# Mutating a minibinder against Giardia Cia2

The target is Cia2 from Giardia: MAPHAPYTAGPFFNRGRPEDYEPITPEEVFDIIRSVRDPEHMNMTLEDLRVVNLNDITVMDEQGLVRVVYTPTTPTCSLGSIIGLSLKIKLDRCLPRRFCSVVYCKDGTHENAISLNKQINDKERALAALTNKNIASVVNTAIRI

The starting binder: SYEKWQEAGKLVVEMMLNGDSSESVYEMIYDYLDEHIGISRKELENDPELKDMVIDEVLSEAWYARIDKLFN

Computed backbone of the complex, before any changes:
Amino acid sequence: MAPHAPYTAGPFFNRGRPEDYEPITPEEVFDIIRSVRDPEHMNMTLEDLRVVNLNDITVMDEQGLVRVVYTPTTPTCSLGSIIGLSLKIKLDRCLPRRFCSVVYCKDGTHENAISLNKQINDKERALAALTNKNIASVVNTAIRI
Amino acid sequence: SYEKWQEAGKLVVEMMLNGDSSESVYEMIYDYLDEHIGISRKELENDPELKDMVIDEVLSEAWYARIDKLFN
């Protein structure tokens, strides 16, 4: 999040888009993420598997904050961070840049939730993961439209 | 100009894809800020809040540059 109000296009700079003043609702956020595919079940969406749910989405529109909490299908899901990363990418591609998105694996639903949440929400770590060709390939498949 | 910030972000992505170390990426960022944006290493050293904001902005531009290209 940009620390100064004039910068809404990213953490530091505001691009001044008129749509920055249109409120975003939890339903719109859900529509962005419901179609993301589960990397362990590529024929199913995160909505189908109840990995993402409308009730786990918070939008603080005036603050430019979107929070999504997800539930992996098992507590030992080896691709748990890939789910979170895919959500983060889809949100950041589709939401106005004035929004800061945060994605959390729900407490108690994964044995490594604390570590996953640190990885997903650390910009440098997320970027590094996305420069890995194997991770990028899996993510691309999960988020394609 | 905003285009300079975007260029800095694209350079970060390019270096990371090429396998450059985190240290090398940060050195490039500091050089680029000084040479092309006008923010010296001394200014960053003297103002940790400014340093955090500037680094976060470059990394934000890198993030968006990277995610924009994922369907290639």
């Amino acid at each position: 999040m940009a620390p100064h109000a004039p910068y809404t296009a990213g953490p530091f700079f505001n691009r001044g888009r008129p749509e920055d003043y249109e409120p975003i609702t939890p339903e719109e956020v859900f529509d962005i993420i419901r179609s993301v595919r589960d990397p362990e079940h590529m024929n199913m969406t995160l909505e189908d598997l109840r990995v993402v749910n409308l009730n786990d989405i918070t939008v603080m529109d005036e603050q430019g904050l979107v929070r999504v909490v997800y539930t992996p299908t098992t507590p030992t899901c080896s691709l748990g961070s890939i789910i979170g990363l895919s959500l983060k990418i889809k949100l950041d591609r589709c939401l106005p840049r004035r929004f800061c998105s945060v994605v959390y694996c729900k407490d108690g639903t994964h044995e490594n939730a604390i570590s996953l949440n640190k990885q997903i929400n650390d910009k440098e770590r997320a970027l590094a993961a996305l420069t890995n060709k194997n991770i990028a390939s899996v993510v691309n498949t999960a988020i394609r439209i | 100009s905003y285009e300079k910030w975007q260029e800095a972000g694209k350079l970060v992505v390019e270096m990371m894809l090429n396998g450059d170390s985190s240290e090398s990426v940060y050195e490039m960022i500091y050089d680029y800020l000084d040479e092309h944006i006008g923010i010296s290493r001394k200014e960053l050293e003297n103002d940790p809040e400014l340093k955090d904001m500037v680094i976060d902005e470059v990394l934000s531009e890198a993030w968006y540059a990277r995610i924009d290209k994922l369907f290639n």

Every structure and binding effect here is computed rather than measured.

## V to A at position 13, M to V at position 16

The binder's M16 rests against target L127, A128 and T131, while V13 has no stable contact. For this double mutant, the prediction is a large step back from the parent sequence.

V16 reaches only L127, and the binder shifts. Shortening the methionine probably costs hydrophobic contact, though A13 may share the blame.

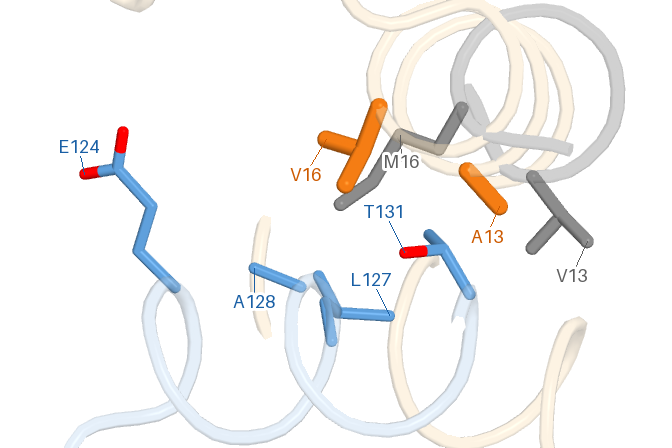
M to V at position 16 and V to A at position 13 (old side chains gray, new orange), with target E124, L127, A128 and T131 in blue. Dashes in these pictures mark polar contacts in a single prediction; the text counts only contacts that most of the models share.

## M to I at position 53, R to P at position 66

Binder M53 touches target F12, while R66 lies against target L127 and L130 and hydrogen bonds to the latter's backbone. Following these mutations, the target is expected to be bound far worse.

No reliable binding position emerges. Proline, which disrupts helices, is the likelier cause, but its effect is not isolated.

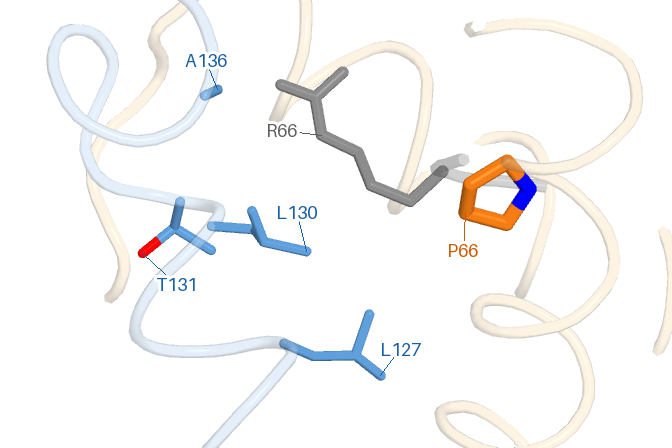
R to P at position 66, with target L127, L130, T131 and A136.

## Y to M at position 64

The binder's Y64 leans on target D92 and R97. Once methionine is introduced, the modelled interaction weakens.

M64 meets target T8 instead, and binder Y2 and E61 lose their polar links to R97. The ring may help hold that arginine in place.

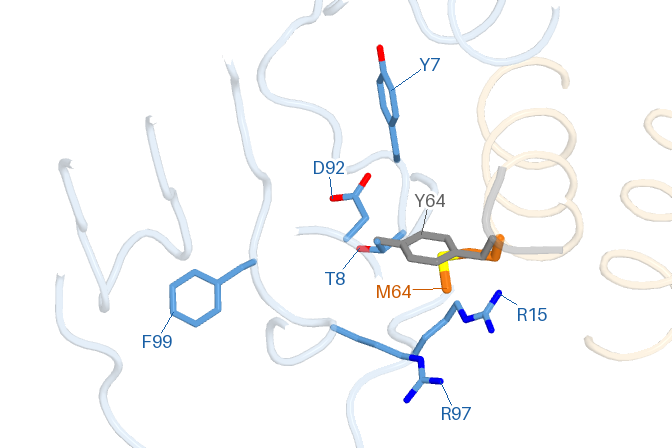
Y to M at position 64, with target T8, D92 and R97.

## L to Q at position 59, E to G at position 61

Binder L59 sits against target K123, and E61 forms salt bridges with target R15 and R97. This mutant's predicted affinity sinks far below that of the parent sequence.

Its placement on Cia2 becomes uncertain. Lost charge pairing, lost hydrophobic contact and a more flexible helix could all contribute.

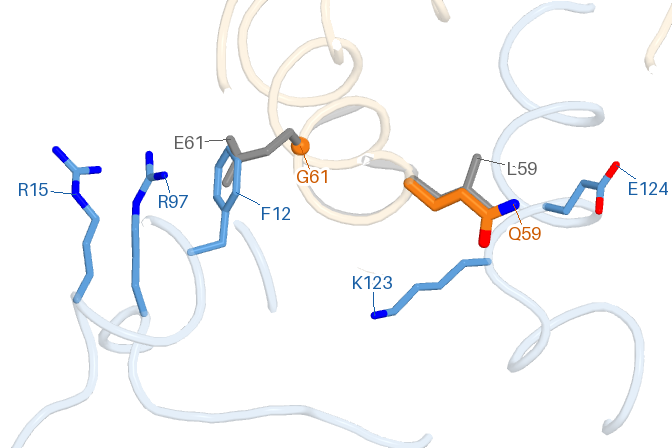
L to Q at position 59 and E to G at position 61, with target R15, R97 and K123.

## L to N at position 70

Binder L70 contacts target I89 and L130, and its backbone hydrogen bonds to target N140. The computed verdict is essentially no change, so leucine stays.

N70 only grazes target R93, but binder F71 now reaches L130, perhaps compensating.

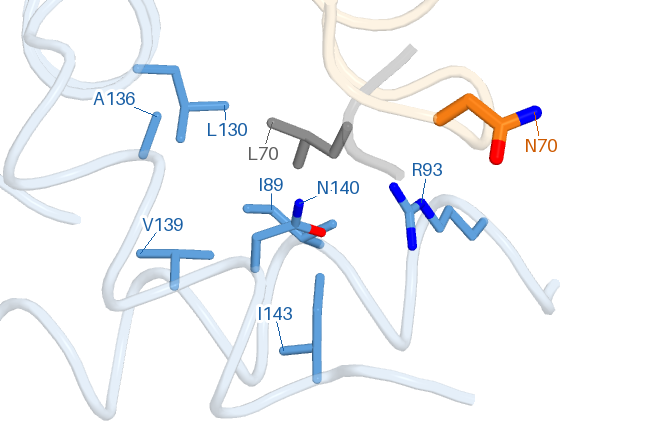
L to N at position 70, with target I89, R93, L130 and N140.

## S to G at position 60

The binder's S60 just brushes target R97 and K123. With glycine there, Cia2 is predicted to be bound about equally well.

G60 still skims K123, and binder E57 loses contact with target F12. Serine apparently contributes little, though it is retained.

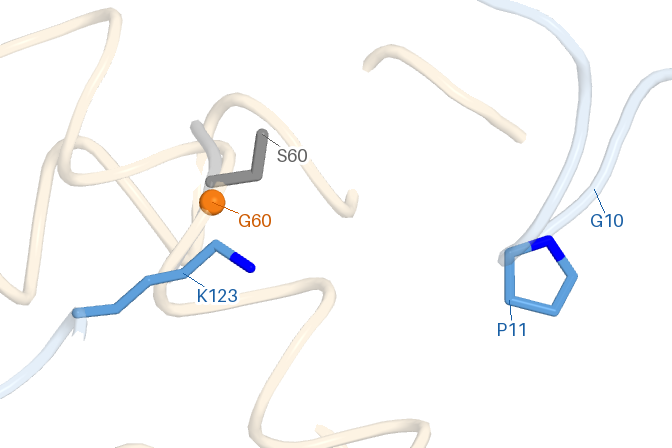
S to G at position 60, with target G10, P11 and K123.

## A to H at position 62

Binder A62 makes glancing contact with target L127. Once histidine replaces it, the modelled interaction weakens sharply.

There is no dependable complex to inspect. The ring may be too bulky or too polar for this spot.

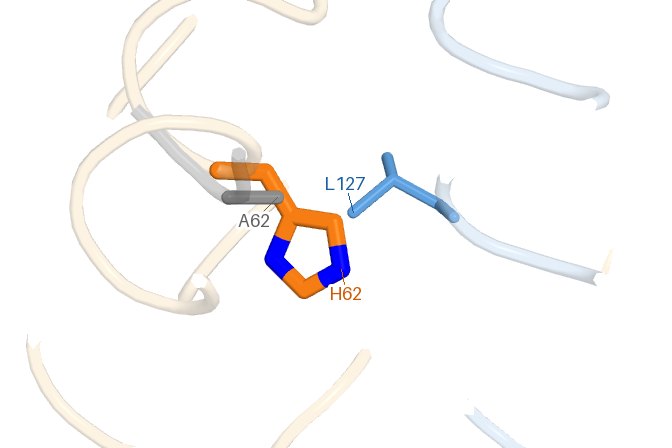
A to H at position 62, with target L127.

## A to L at position 8, V to A at position 54

Neither binder residue touches Cia2 consistently. The mutant's predicted affinity rises above that of the parent sequence, and both mutations are carried forward.

A54 now meets target F12 and binder E57 reaches target P11, while L8 makes no lasting contact. Alanine may accommodate the target's loop better, or leucine may firm up the binder's fold. Neither is tested alone.

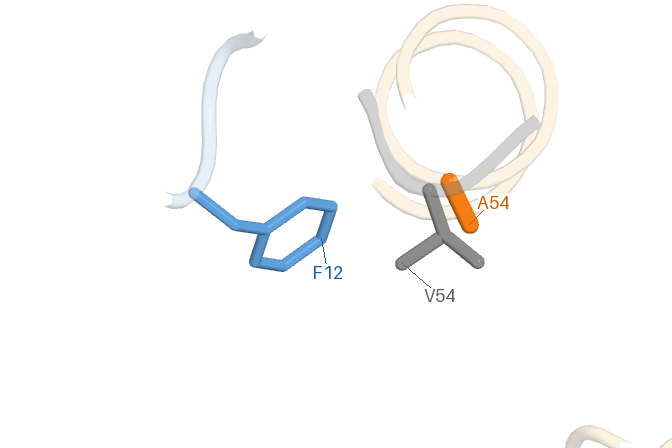
V to A at position 54, with target F12.

## L to D at position 59, L to Y at position 70

In the new parent sequence, L59 contacts target K123 and E124, and L70 contacts target L130 and N140. The prediction is a major regression.

No convincing arrangement is found. Aspartate could repel E124, or tyrosine could crowd its neighbors.

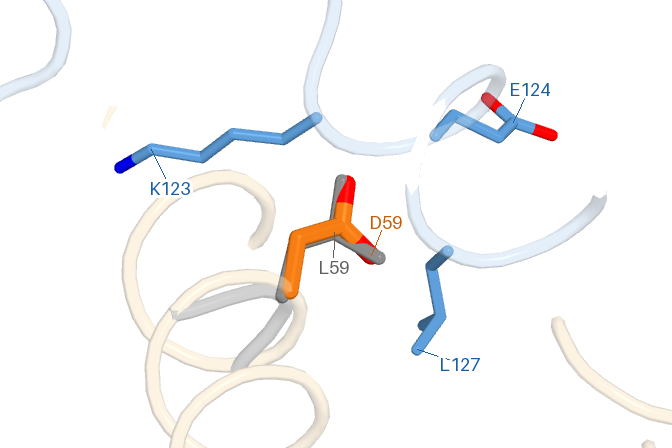
L to D at position 59, overlaid on the earlier design's pose, with target K123, E124 and L127.

## R to M at position 66

Binder R66 still lies along target L127 and L130, hydrogen bonding to the L130 backbone. Following this mutation, the target is expected to be bound better, and M66 joins the parent sequence.

Methionine gives up the hydrogen bond but keeps both leucine contacts. Binder A62 settles against L127, while F71 gains contact with L130 and a backbone hydrogen bond to target R93. An uncharged side chain plausibly suits this greasy patch, where partly burying arginine is costly.

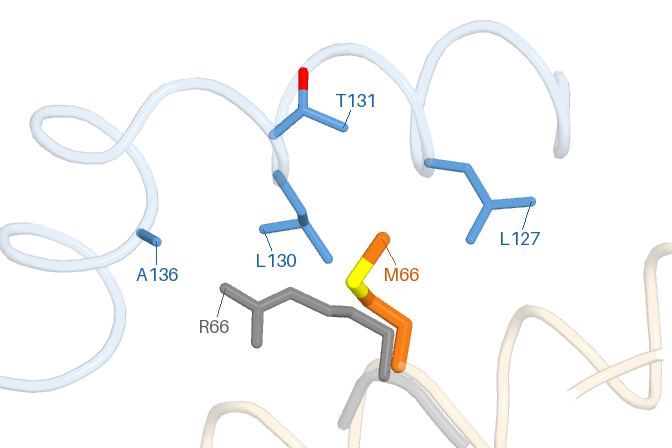
R to M at position 66, with target L127, L130, T131 and A136.

## W to F at position 63

Binder W63 nestles among target K88, I89, D92, A126, L127 and L130, donating a hydrogen bond to D92. With phenylalanine in place, the computed interaction weakens greatly.

F63 keeps most of those neighbors but loses L130 and the hydrogen bond. Tryptophan's larger ring and its NH group probably both matter.

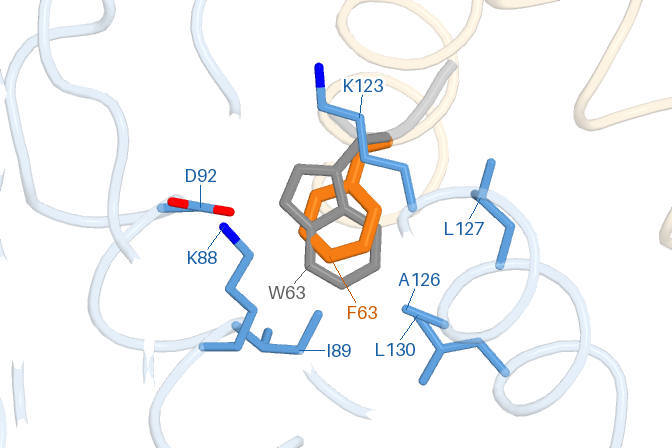
W to F at position 63, with target I89, D92, L127 and L130.

## W to L at position 5

The binder's W5 rests on target F12. This mutant's predicted affinity stays roughly level, and the parent sequence stands.

L5 makes no consistent contact with Cia2, suggesting that this tryptophan matters much less than binder W63.

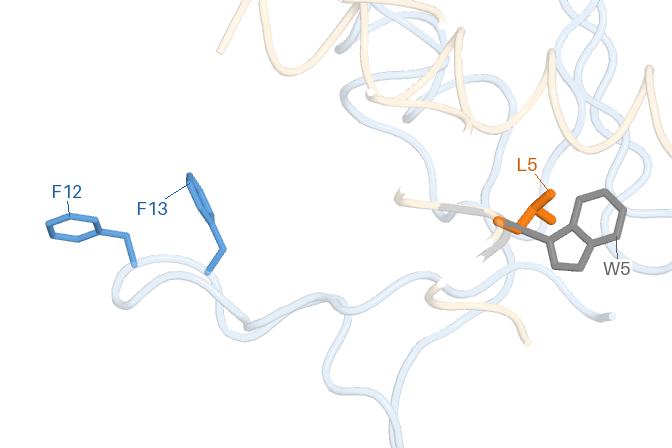
W to L at position 5, with target F12 and F13.

## H to N at position 36

H36, in the binder's second helix, has no regular partner on Cia2. The prediction is no real change, and histidine remains.

N36 finds no partner either, as expected for a position away from the interface.

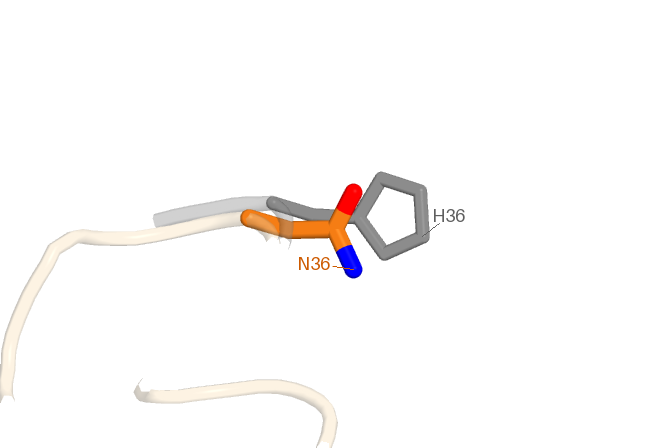
H to N at position 36, with no target residue close enough to draw.

## S to N at position 22

Binder S22 lightly touches target E124. After the swap, Cia2 is predicted to be bound about as well as before, so serine stays.

N22 loses that marginal contact, which was probably worth little.

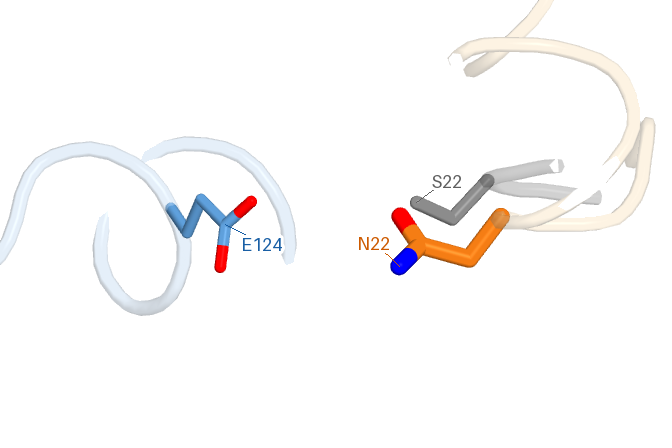
S to N at position 22, with target E124.

## I to T at position 67, L to E at position 70

Binder I67 presses on target I89 and R93, while L70 now only skims target L130, A136 and N140. Once both are replaced, the modelled interaction weakens severely.

T67 keeps only I89, and E70 grazes A136 and N140. Position 70 tolerated asparagine earlier, so the smaller, polar threonine is a suspect, but glutamate's charge could also hurt near this hydrophobic surface.

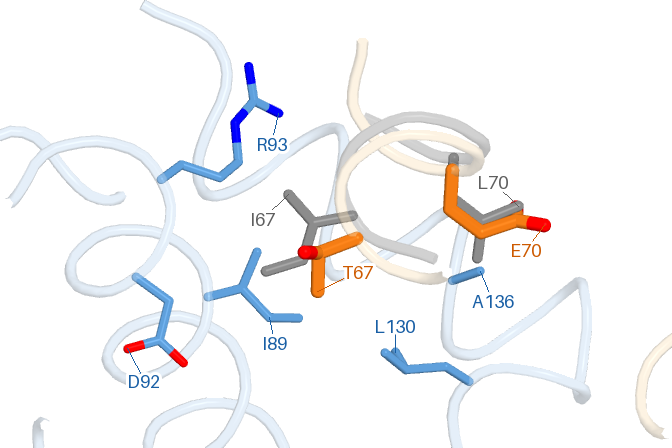
I to T at position 67 and L to E at position 70, with target I89, R93, L130 and A136.

## L to T at position 59, F to L at position 71

Binder L59 touches target K123. Binder F71 spreads across target I89, L130, A136, V139, N140 and I143, with a backbone hydrogen bond to R93. The mutant's predicted affinity falls far below that of the parent sequence.

L71 touches only R93. T59 still meets K123, but binder D56 loses its salt bridge to that lysine. Vacating the ring's hydrophobic site seems the likelier cause, though the mutations are not separated.

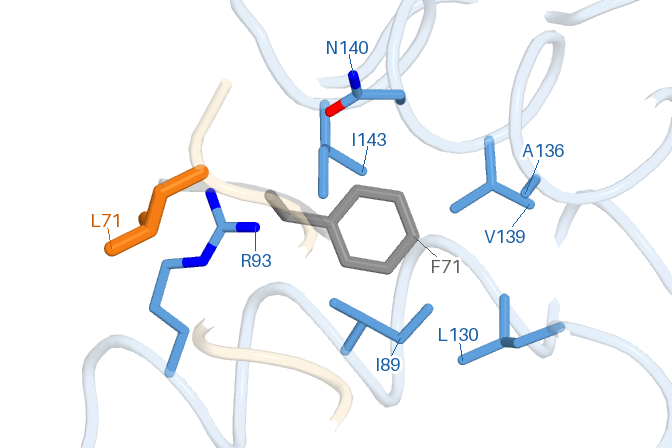
F to L at position 71, with target I89, R93, L130, V139 and I143.

## D to K at position 52, D to N at position 56

Binder D56 forms a salt bridge with target K123, while D52 has no stable contact. Computed binding is about unchanged, and neither mutation is kept.

Neither new residue engages Cia2 steadily. The bridge appears dispensable, perhaps because water competes for its charges.

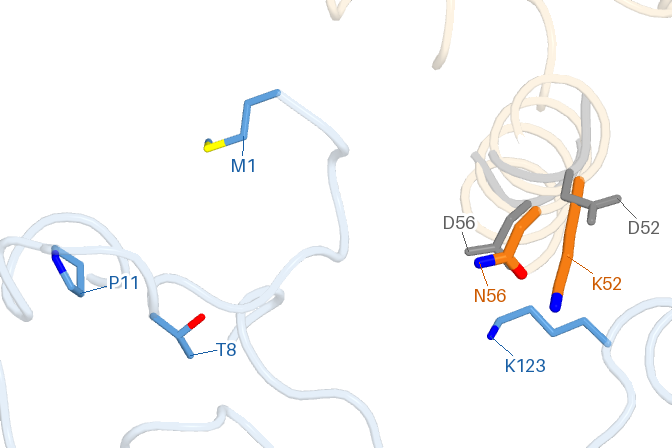
D to N at position 56 and D to K at position 52, with target T8, P11 and K123.

## M to F at position 53

Binder M53 lies against target F12. Following this mutation, the target is expected to be bound about as well as by the parent sequence, which keeps methionine.

F53 holds on to F12 and adds target P3, but binder L50 loses F12. The gain and loss may cancel.

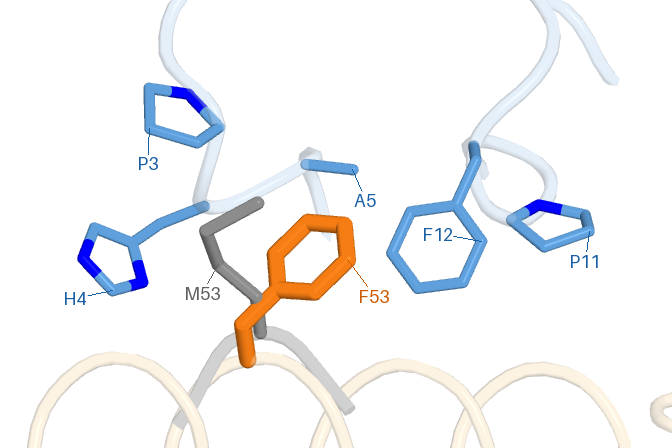
M to F at position 53, with target P3, P11 and F12.

## What Cia2 wants from a binder

The best design carries A to L at position 8, V to A at position 54 and R to M at position 66, and is predicted to bind far better than the starting binder.

Its sequence: SYEKWQELGKLVVEMMLNGDSSESVYEMIYDYLDEHIGISRKELENDPELKDMAIDEVLSEAWYAMIDKLFN

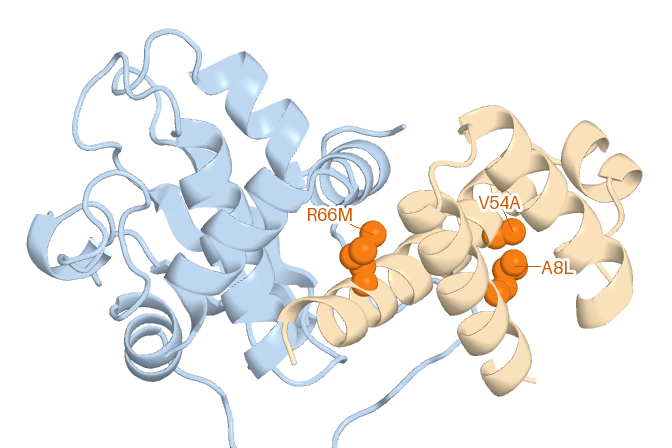
The final complex, with Cia2 pale blue, the binder pale orange and side chains that differ from the start as orange spheres.

The predictions favor a hydrophobic face on the binder's fourth helix, covering target I89, L127 and L130. Single mutations support tryptophan at position 63, hydrogen bonded to target D92, along with tyrosine at 64, methionine over arginine at 66, and a small alanine at 62.

Paired mutations give less direct support for keeping binder M16, L59, I67 and F71 as substantial hydrophobic side chains, and E61 as an acidic partner for target R97. They also favor binder L8 together with A54, which sits beside target F12.

Binder positions 5, 22, 36, 52, 53, 56, 60 and 70 each tolerate at least one substitution. The predictions argue against shrinking the aromatic side chains of the fourth helix or crowding position 62 and, more tentatively, against proline in that helix or polar residues at positions 59 and 67.